# Sequential Mutation of a Minibinder against an IPExxxVDY Family Protein

The target was an IPExxxVDY family protein from Chitinophagia; the sequence used may be a single domain of it.

Target sequence: MSGKLILDQDAINENDFEGSRILGISAPIKNYQFCILLNQYMGFEFRFNPDHEIALKRKNRTYYFSMYEGTEPTTSIQHFVYHNQFDGEYLLPELKHMDFIWWIRGEWIEDEKVNDILQTVRDIKGVQMVAELTPDQIKNKGHLIFE

Starting binder sequence: RKLSLKINDGDIDVYIEIIIDKGSNSVDMSAEKGGKKKKISYDEFLFHVLSYLPDNKIDDILDEINSILDEIDEPDFKTIIKVAEILKKKLGLN

Predicted complex (target, then binder):
């Protein structure tokens, strides 16, 4: 007997963000420059993964947004850094003042870890502001889920 | 005329091919991982090239390419060639 699993998109979005921490960064620099600097300051080794794509359809055009994946060798914590705009379109339109969105996904993400990340990012050349965002208040956070 | 670059960034091979032909110019960028090749964006290509470079050369190259790419998300063909020539020189493929 075969069946097709039909997933409730709203329930999927909330499960994906359970336990997550989301940071917003204002830095008027190129996405590749920002992620190179992140890798110089931290050991997450952010990279593009060509198998993962972030796209939004607008007016019969598909907009593709840059997304970088970071790794931790000893934890299940995942790191995703997104450029919040491309060619005049926003990935999270409610956060137009944030150039980059950083999704830290995992269980048991300690406040000390997030505080260390916030402090390190503040010291990066070109960063004007970094803040932790409340996932429940990000209406379009489902746009961060890649295929 | 044909301008091409290939770099290796860990387990990913990254390519750019620029073809200059009368009335028809093209740019093709791709990444190959695990035997699978997929088209990539210009920003993805640049990130892989910069990640290939030693840390002490990255700032120099960023200064040069940022002066060209400032506030440009989708560079035109001439801009892509200009950056590609800079990258070829810095990679030692002159």
């Amino acid at each position: 007997m075969s069946g097709k699993l039909i997933l409730d998109q709203d329930a999927i979005n909330e499960n994906d963000f359970e336990g997550s921490r989301i940071l917003g960064i204002s830095a008027p620099i190129k996405n590749y420059q920002f992620c190179i600097l992140l890798n110089q300051y931290m050991g997450f080794e952010f990279r593009f993964n060509p198998d993962h794509e972030i796209a939004l359809k607008r007016k019969n055009r598909t907009y593709y947004f840059s997304m970088y994946e970071g790794t931790e060798p000893t934890t299940s914590i995942q790191h995703f850094v997104y450029h919040n705009q491309f060619d005049g379109e926003y990935l999270l339109p409610e956060l137009k003042h944030m150039d980059f969105i950083w999704w830290i996904r995992g269980e048991w993400i300690e406040d000390e870890k997030v505080n260390d990340i916030l402090q390190t990012v503040r010291d990066i050349k070109g960063v004007q502001m970094v803040a932790e965002l409340t996932p429940d208040q990000i209406k379009n956070k489902g746009h961060l889920i890649f295929e | 005329r044909k301008l091409s670059l290939k770099i290796n960034d860990g387990d990913i091979d990254v390519y750019i091919e620029i073809i200059i032909d009368k009335g028809s110019n093209s740019v093709d960028m791709s990444a190959e991982k695990g035997g699978k090749k997929k088209k990539i964006s210009y920003d993805e290509f640049l990130f892989h090239v910069l990640s290939y470079l030693p840390d002490n050369k990255i700032d120099d190259i960023l200064d040069e390419i940022n002066s060209i790419l400032d506030e440009i998300d989708e560079p035109d063909f001439k801009t892509i060639i200009k950056v590609a020539e800079i990258l070829k020189k810095k990679l030692g493929l002159n």

All structures and binding outcomes described here were computed by models, not measured, and should not be taken as experimental results.

## 1. Candidate 1: F47H

F47H was predicted to weaken binding to the target by a wide margin relative to the current lead, here the starting design. Phe47 sat on the binder's first helix and packed on the target's Tyr32, Cys35, Ile36, Arg47, Phe48 and Tyr68. The model could not place His47 reliably. A likely reason is that histidine, smaller and more polar than phenylalanine, filled this largely nonpolar pocket less well in this background. Phe47 was retained.

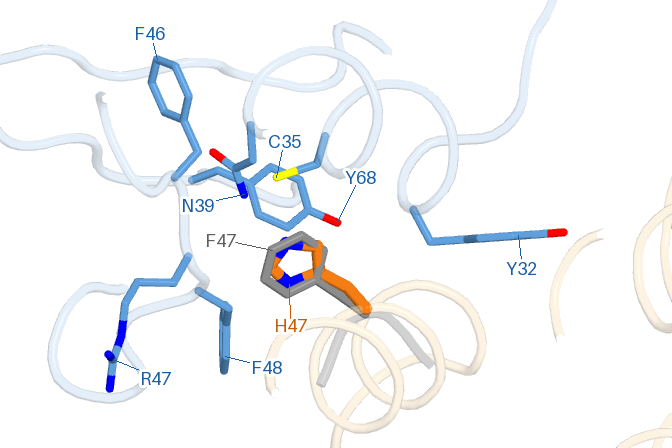
Close-up of F47H, with the old side chain in gray, the new one in orange and the target's Tyr32, Cys35, Asn39, Phe46, Arg47, Phe48 and Tyr68 in blue. Dashes in these pictures mark polar contacts in a single prediction; some don't hold up in repeat predictions, and the text doesn't count them.

## 2. Candidate 2: S51Y

S51Y, applied to this binder, was predicted to yield a tighter binder of the target. Ser51, on the first helix, had made only marginal contact with the target's Ile36 and Arg47, whereas Tyr51 packed firmly on Arg47. Elsewhere, binder Ile40 gained packing on Phe48, Tyr52 a hydrogen bond to Arg47, and Asp55 packing on Gln40; Phe47 lost its contact with Phe48, and Leu50 its contact with Tyr32. The gain plausibly came from the larger aromatic side chain covering more of the arginine. S51Y was carried forward.

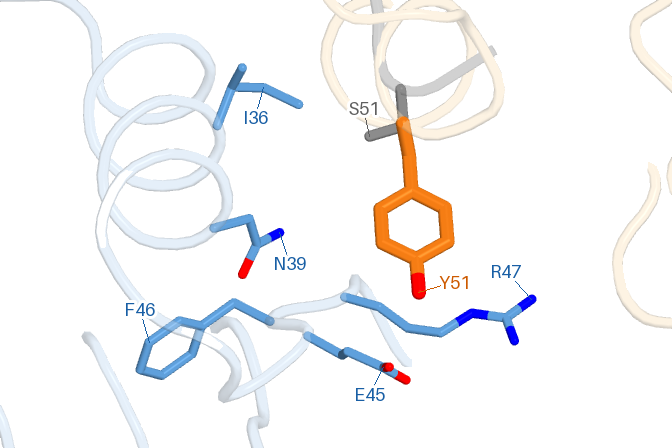
Close-up of S51Y, showing the target's Ile36, Asn39, Glu45, Phe46 and Arg47.

## 3. Candidate 3: S41N and I58T

S41N with I58T: a far worse binder, according to the prediction. Both positions lay in binder loops. Ser41 had grazed the target's Ser66, while Ile58 had packed on Ile36. Neither new side chain received a dependable position in the model. Threonine is smaller and more polar than isoleucine, which may have cost nonpolar contact with Ile36, but the pair was tested together and the blame cannot be divided. Neither mutation was kept.

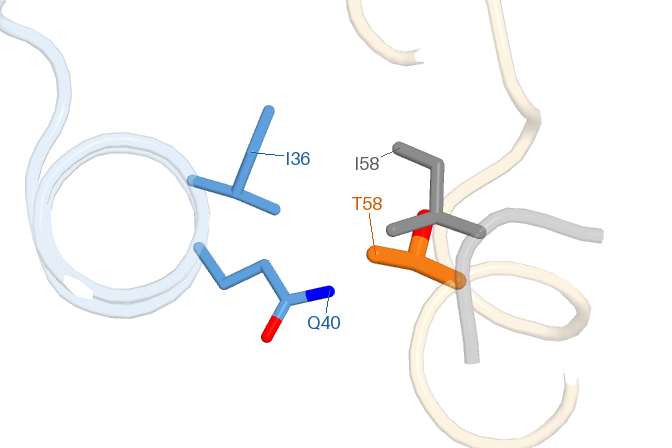
Close-up of I58T, showing the target's Ile36 and Gln40.

## 4. Candidate 4: S41F

The complex between the target and the S41F variant was predicted to bind far less tightly than the current lead. The serine's only contact had been a slight one with the target's Ser66, and Phe41 was not placed with confidence, so the contacts explain little. One inference is that this loop position had no room for a much bulkier side chain. Ser41 was retained.

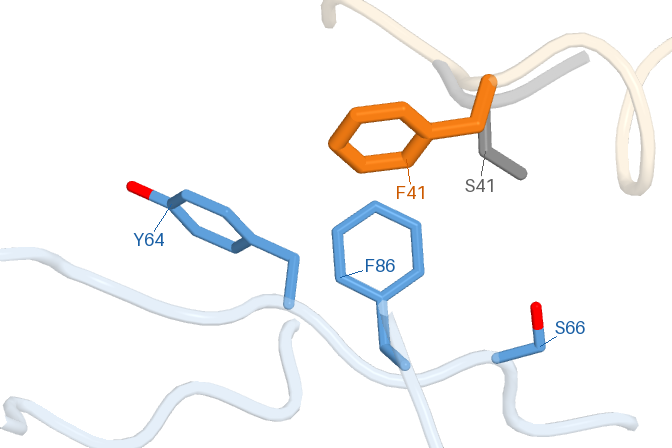
Close-up of S41F, showing the target's Tyr64, Ser66 and Phe86.

## 5. Candidate 5: E44N

Consider next E44N, which was predicted to hurt binding to the target. Glu44, on the first helix, packed on the target's Phe48, and so did Asn44; binder Phe47 even regained packing on Phe48. The listed contacts therefore do not account for the loss. Asparagine is shorter than glutamate, and may have covered the phenylalanine less fully. The current lead kept Glu44.

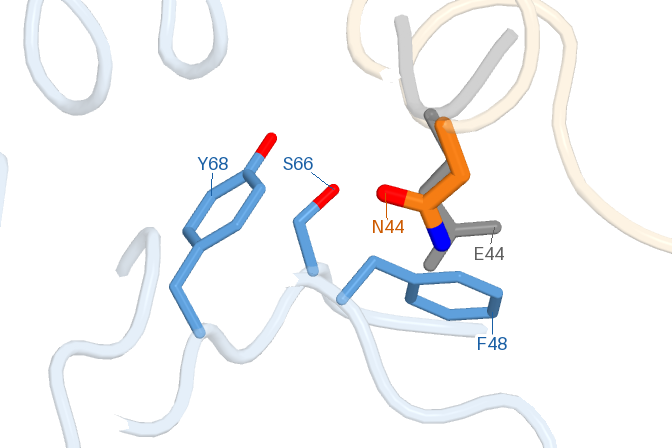
Close-up of E44N, showing the target's Phe48, Ser66 and Tyr68.

## 6. Candidate 6: Y51S and E71D

The interaction made by the variant with Y51S and E71D was predicted to lose strength against the current lead. Y51S undid the earlier change: packing on the target's Arg47 gave way to a marginal touch on Ile36. Glu71, on the second helix, had only brushed Lys30, and Asp71 made no lasting contact. Binder Lys33 also lost packing on Pro50, Tyr52 its hydrogen bond to Arg47, and Asp55 its packing on Gln40, while Leu50 regained Tyr32. Losing the large aromatic side chain at position 51 probably contributed, in keeping with candidate 2, though E71D may have played a part. Neither was kept.

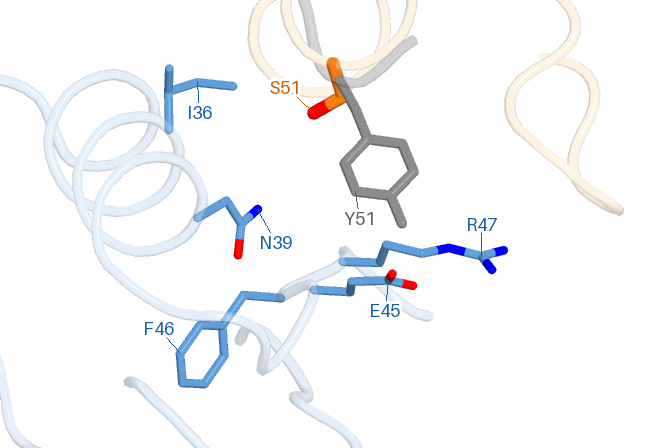
Close-up of Y51S, showing the target's Ile36, Asn39, Glu45, Phe46 and Arg47.

## 7. Candidate 7: P54Y

P54Y was predicted to strengthen binding to the target. Pro54, on the first helix, had made no stable contact. Tyr54 packed on the target's Ile36, Asn39, Gln40 and Glu45, and its side chain hydrogen-bonded to Glu45 and to the backbone of Asn39. Binder Phe47 regained Phe48, and Leu50 packed on Tyr32 and Gln33. Against this, Asp9 lost its salt bridge with Arg47, Lys38 its hydrogen bond to the backbone of Pro50, and Ile40 its packing on Phe48. Tyrosine offers both an aromatic surface and a polar hydroxyl, which plausibly suited this mixed patch. P54Y joined S51Y in the current lead.

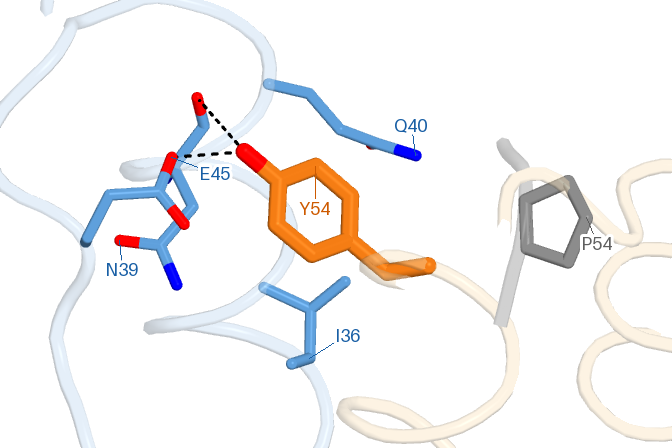
Close-up of P54Y, showing the target's Ile36, Asn39, Gln40 and Glu45.

## 8. Candidate 8: S24E and E44Q

S24E with E44Q, applied to this binder, was predicted to yield a tighter binder of the target. Position 24, on the third strand, had no stable contact before or after. Gln44 kept the packing on the target's Phe48. Binder Ala31 gained packing on Phe48, and Phe47 exchanged Phe48 for Cys35, while Tyr54 lost Ile36. Glutamine keeps the length of glutamate without its charge, which may have helped beside a nonpolar ring. The pair was never separated, however, so neither mutation can claim the gain. Both were carried forward.

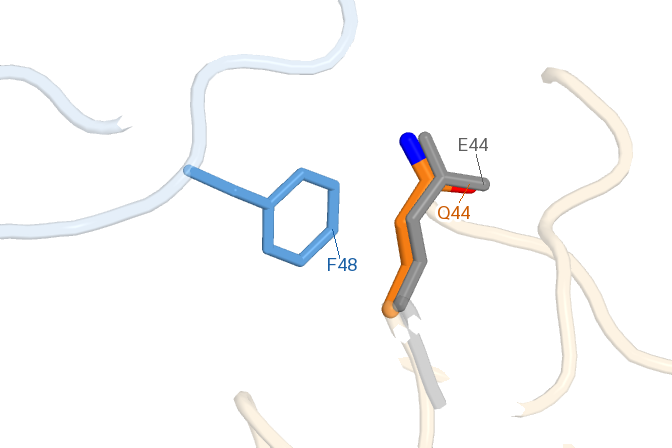
Close-up of E44Q, showing the target's Phe48.

## 9. Candidate 9: K38Y

K38Y: essentially no change in predicted binding. Lys38, on the fourth strand, had formed a salt bridge with the target's Glu53. Tyr38 instead packed on Pro50 and Asp51 and hydrogen-bonded to Asp51. Binder Phe47 regained Phe48 but lost Cys35, Tyr54 regained Ile36, and Ala31 lost Phe48 and Pro50. The new packing and hydrogen bond apparently offset the lost charge pairing. With no clear gain, Lys38 stayed.

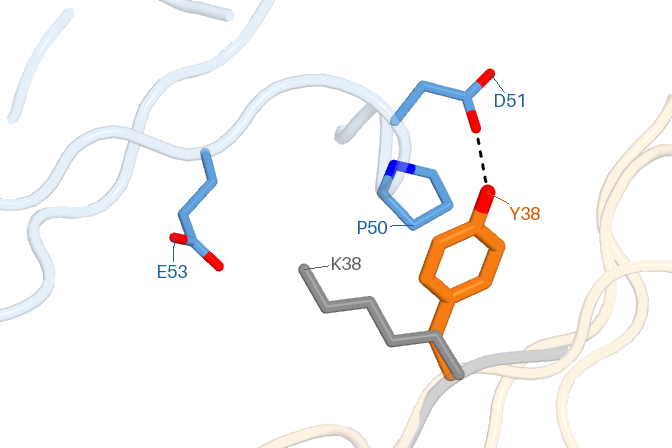
Close-up of K38Y, showing the target's Pro50, Asp51 and Glu53.

## 10. Candidate 10: K38Y and F47H

The complex between the target and the variant with K38Y and F47H was predicted to bind less tightly than the current lead. Tyr38 again replaced the salt bridge to the target's Glu53 with packing on Pro50 and a hydrogen bond to Asp51. His47 kept Tyr32, Arg47 and Tyr68 and gained Phe48, including a hydrogen bond to its backbone, but gave up Cys35, Ile36 and Phe46. Ala31 lost Phe48 and Pro50, Pro75 lost Tyr32, and Tyr54 regained Ile36. Since K38Y alone had been nearly neutral, the reduced nonpolar contact at position 47 is a reasonable suspect, but an unfavorable combination is equally possible. Neither was kept.

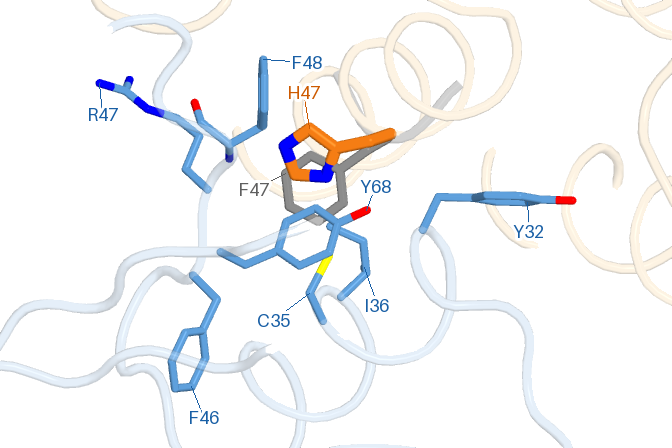
Close-up of F47H, made alongside K38Y, showing the target's Tyr32, Cys35, Ile36, Phe46, Arg47, Phe48 and Tyr68.

## 11. Candidate 11: F47H and S67A

Consider now F47H together with S67A, a pair predicted to hurt binding to the target. His47 showed the same exchange as in candidate 10, losing the target's Cys35, Ile36 and Phe46 and gaining Phe48. Position 67, on the second helix, had no stable contact with either residue. New packing by binder Lys33 on Asp51, Tyr51 on Glu45 and Tyr54 on Ile36 did not rescue the prediction. The contacts point toward position 47, but do not exclude an effect of S67A. The current lead stood.

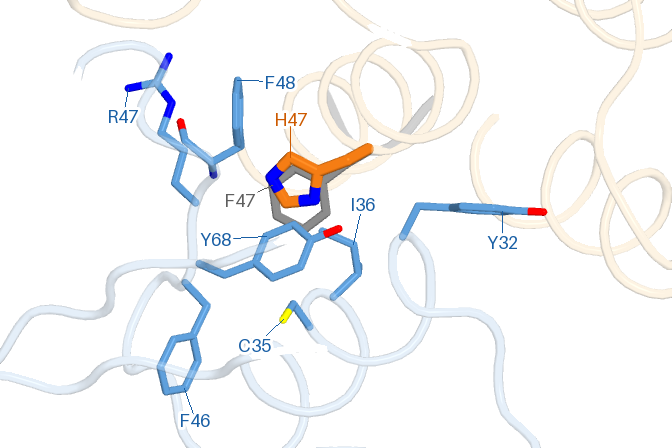
Close-up of F47H, made alongside S67A, showing the target's Tyr32, Cys35, Ile36, Phe46, Arg47, Phe48 and Tyr68.

## 12. Candidate 12: K38Y and K78E

The interaction made by the variant with K38Y and K78E was predicted to keep roughly the strength of the current lead. Tyr38 packed on the target's Pro50 and Asp51 and hydrogen-bonded to Asp51, as in candidate 9. Position 78, on the third helix, had no stable contact before or after. Asp9 exchanged a backbone hydrogen bond to Arg47 for a salt bridge, Tyr51 gained a hydrogen bond to Arg47, Phe47 regained Phe48, and Ala31 lost Phe48 and Pro50. These changes seem to have balanced out. Neither mutation was adopted.

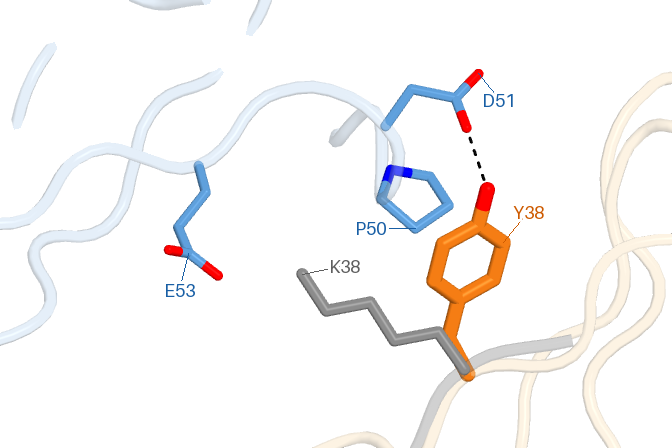
Close-up of K38Y, made alongside K78E, showing the target's Pro50, Asp51 and Glu53.

## 13. Candidate 13: D11Y and L62V

D11Y with L62V was predicted to weaken binding to the target. Asp11, in a loop, had formed a salt bridge with the target's Arg47, which Tyr11 only grazed. Leu62, on the second helix, had lightly touched Gln40; Val62 did not. Asp9 took up a salt bridge with Arg47 in place of its backbone hydrogen bond, and Tyr51 turned its hydrogen bond from Glu45 to Arg47. Tyr54 regained Ile36 but lost its hydrogen bond to the backbone of Asn39. Removing a negative charge near the arginine is a likely cause, though L62V was never tested alone. Both were dropped.

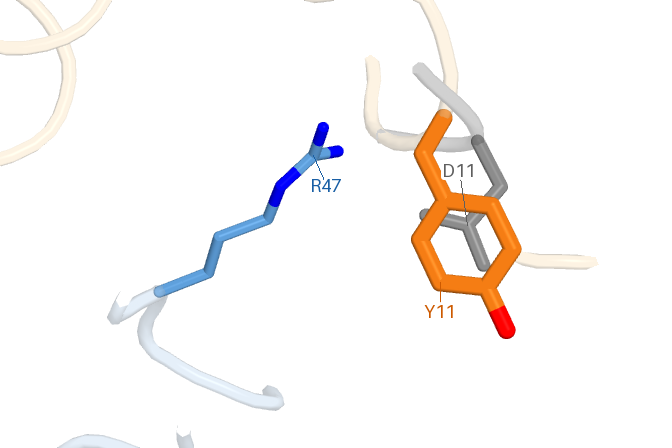
Close-up of D11Y, showing the target's Arg47.

## 14. Candidate 14: F47H

F47H, applied alone to the current lead, was predicted to yield a binder of the target roughly equivalent to it. His47 packed on the target's Tyr32, Arg47, Phe48 and Tyr68, giving up Cys35, Ile36 and Phe46. Binder Ile12 gained Arg47, Tyr51 gained Glu45 and Tyr54 regained Ile36, while Asp11 lost its salt bridge with Arg47. Histidine is still aromatic, and in this background that may have been nearly enough. The contacts do not settle why both pairs containing F47H fared worse. Phe47 stayed.

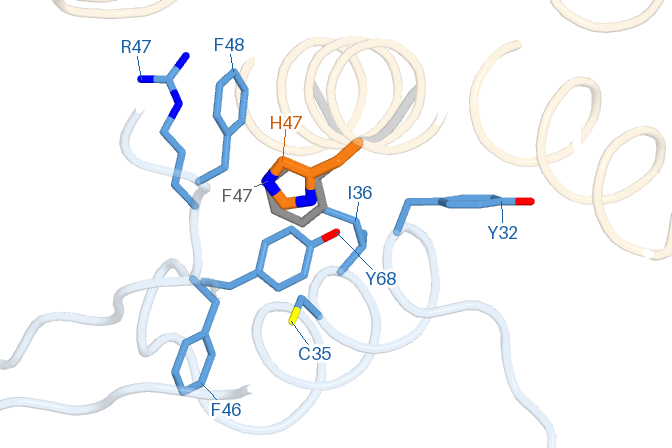
Close-up of F47H, made alone in the later lead, showing the target's Tyr32, Cys35, Ile36, Phe46, Arg47, Phe48 and Tyr68.

## 15. Candidate 15: I40L and D43W

I40L with D43W: a far worse binder, by prediction. Ile40, in a loop, had packed on the target's Phe48. Asp43, on the first helix, had hydrogen-bonded to Asn31 and packed on Tyr32. Neither replacement was given a trustworthy position. Tryptophan is far bulkier than aspartate and lacks its charge, so it probably could not take over that polar role, but the share owed to I40L is unknown. Neither was kept.

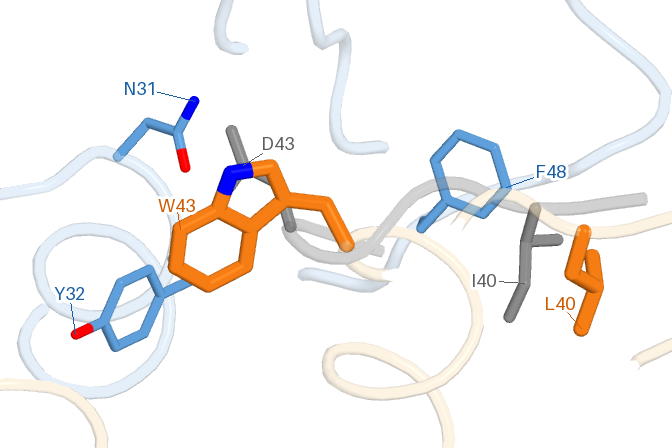
Close-up of D43W and I40L, showing the target's Asn31, Tyr32 and Phe48.

## The final design

The overall best was therefore candidate 8, carrying S51Y, P54Y, S24E and E44Q. It was predicted to bind far more tightly than the starting design, with a confidently modelled interface.

Final binder sequence: RKLSLKINDGDIDVYIEIIIDKGENSVDMSAEKGGKKKKISYDQFLFHVLYYLYDNKIDDILDEINSILDEIDEPDFKTIIKVAEILKKKLGLN

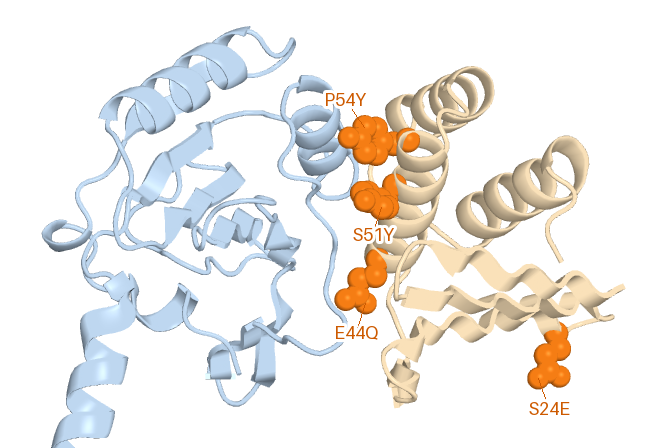
The whole final complex, with the target in pale blue, the binder in pale orange and the side chains that differ from the start as orange spheres.

## What this target wants from a binder

The predictions favored a first helix rich in aromatic and nonpolar side chains, edged with polar groups. Tyrosine at position 51 suited the target's Arg47, and tyrosine at 54 suited the patch formed by Ile36, Asn39, Gln40 and Glu45. These were the best-supported gains, each having arisen from a single mutation.

At position 47, an aromatic side chain facing Tyr32 and Tyr68 was favored, with phenylalanine the safer choice: histidine was far worse in the starting design, but about equal when tested alone later. At position 44, a side chain long enough to cover Phe48 seemed useful. Glutamine was acceptable there and asparagine was not, though glutamine's benefit was never separated from that of S24E.

Around the edge, the predictions favored keeping acidic Asp11 near Arg47 and Asp43 near Asn31, although both were tested only in pairs. Position 38 tolerated either lysine, facing Glu53, or tyrosine, facing Pro50 and Asp51.

The clearest thing to avoid was a bulky side chain at position 41. Replacing Ile58 with a smaller, more polar residue, or altering Ile40 and Asp43 together, also looked unwise, with the individual contributions unresolved.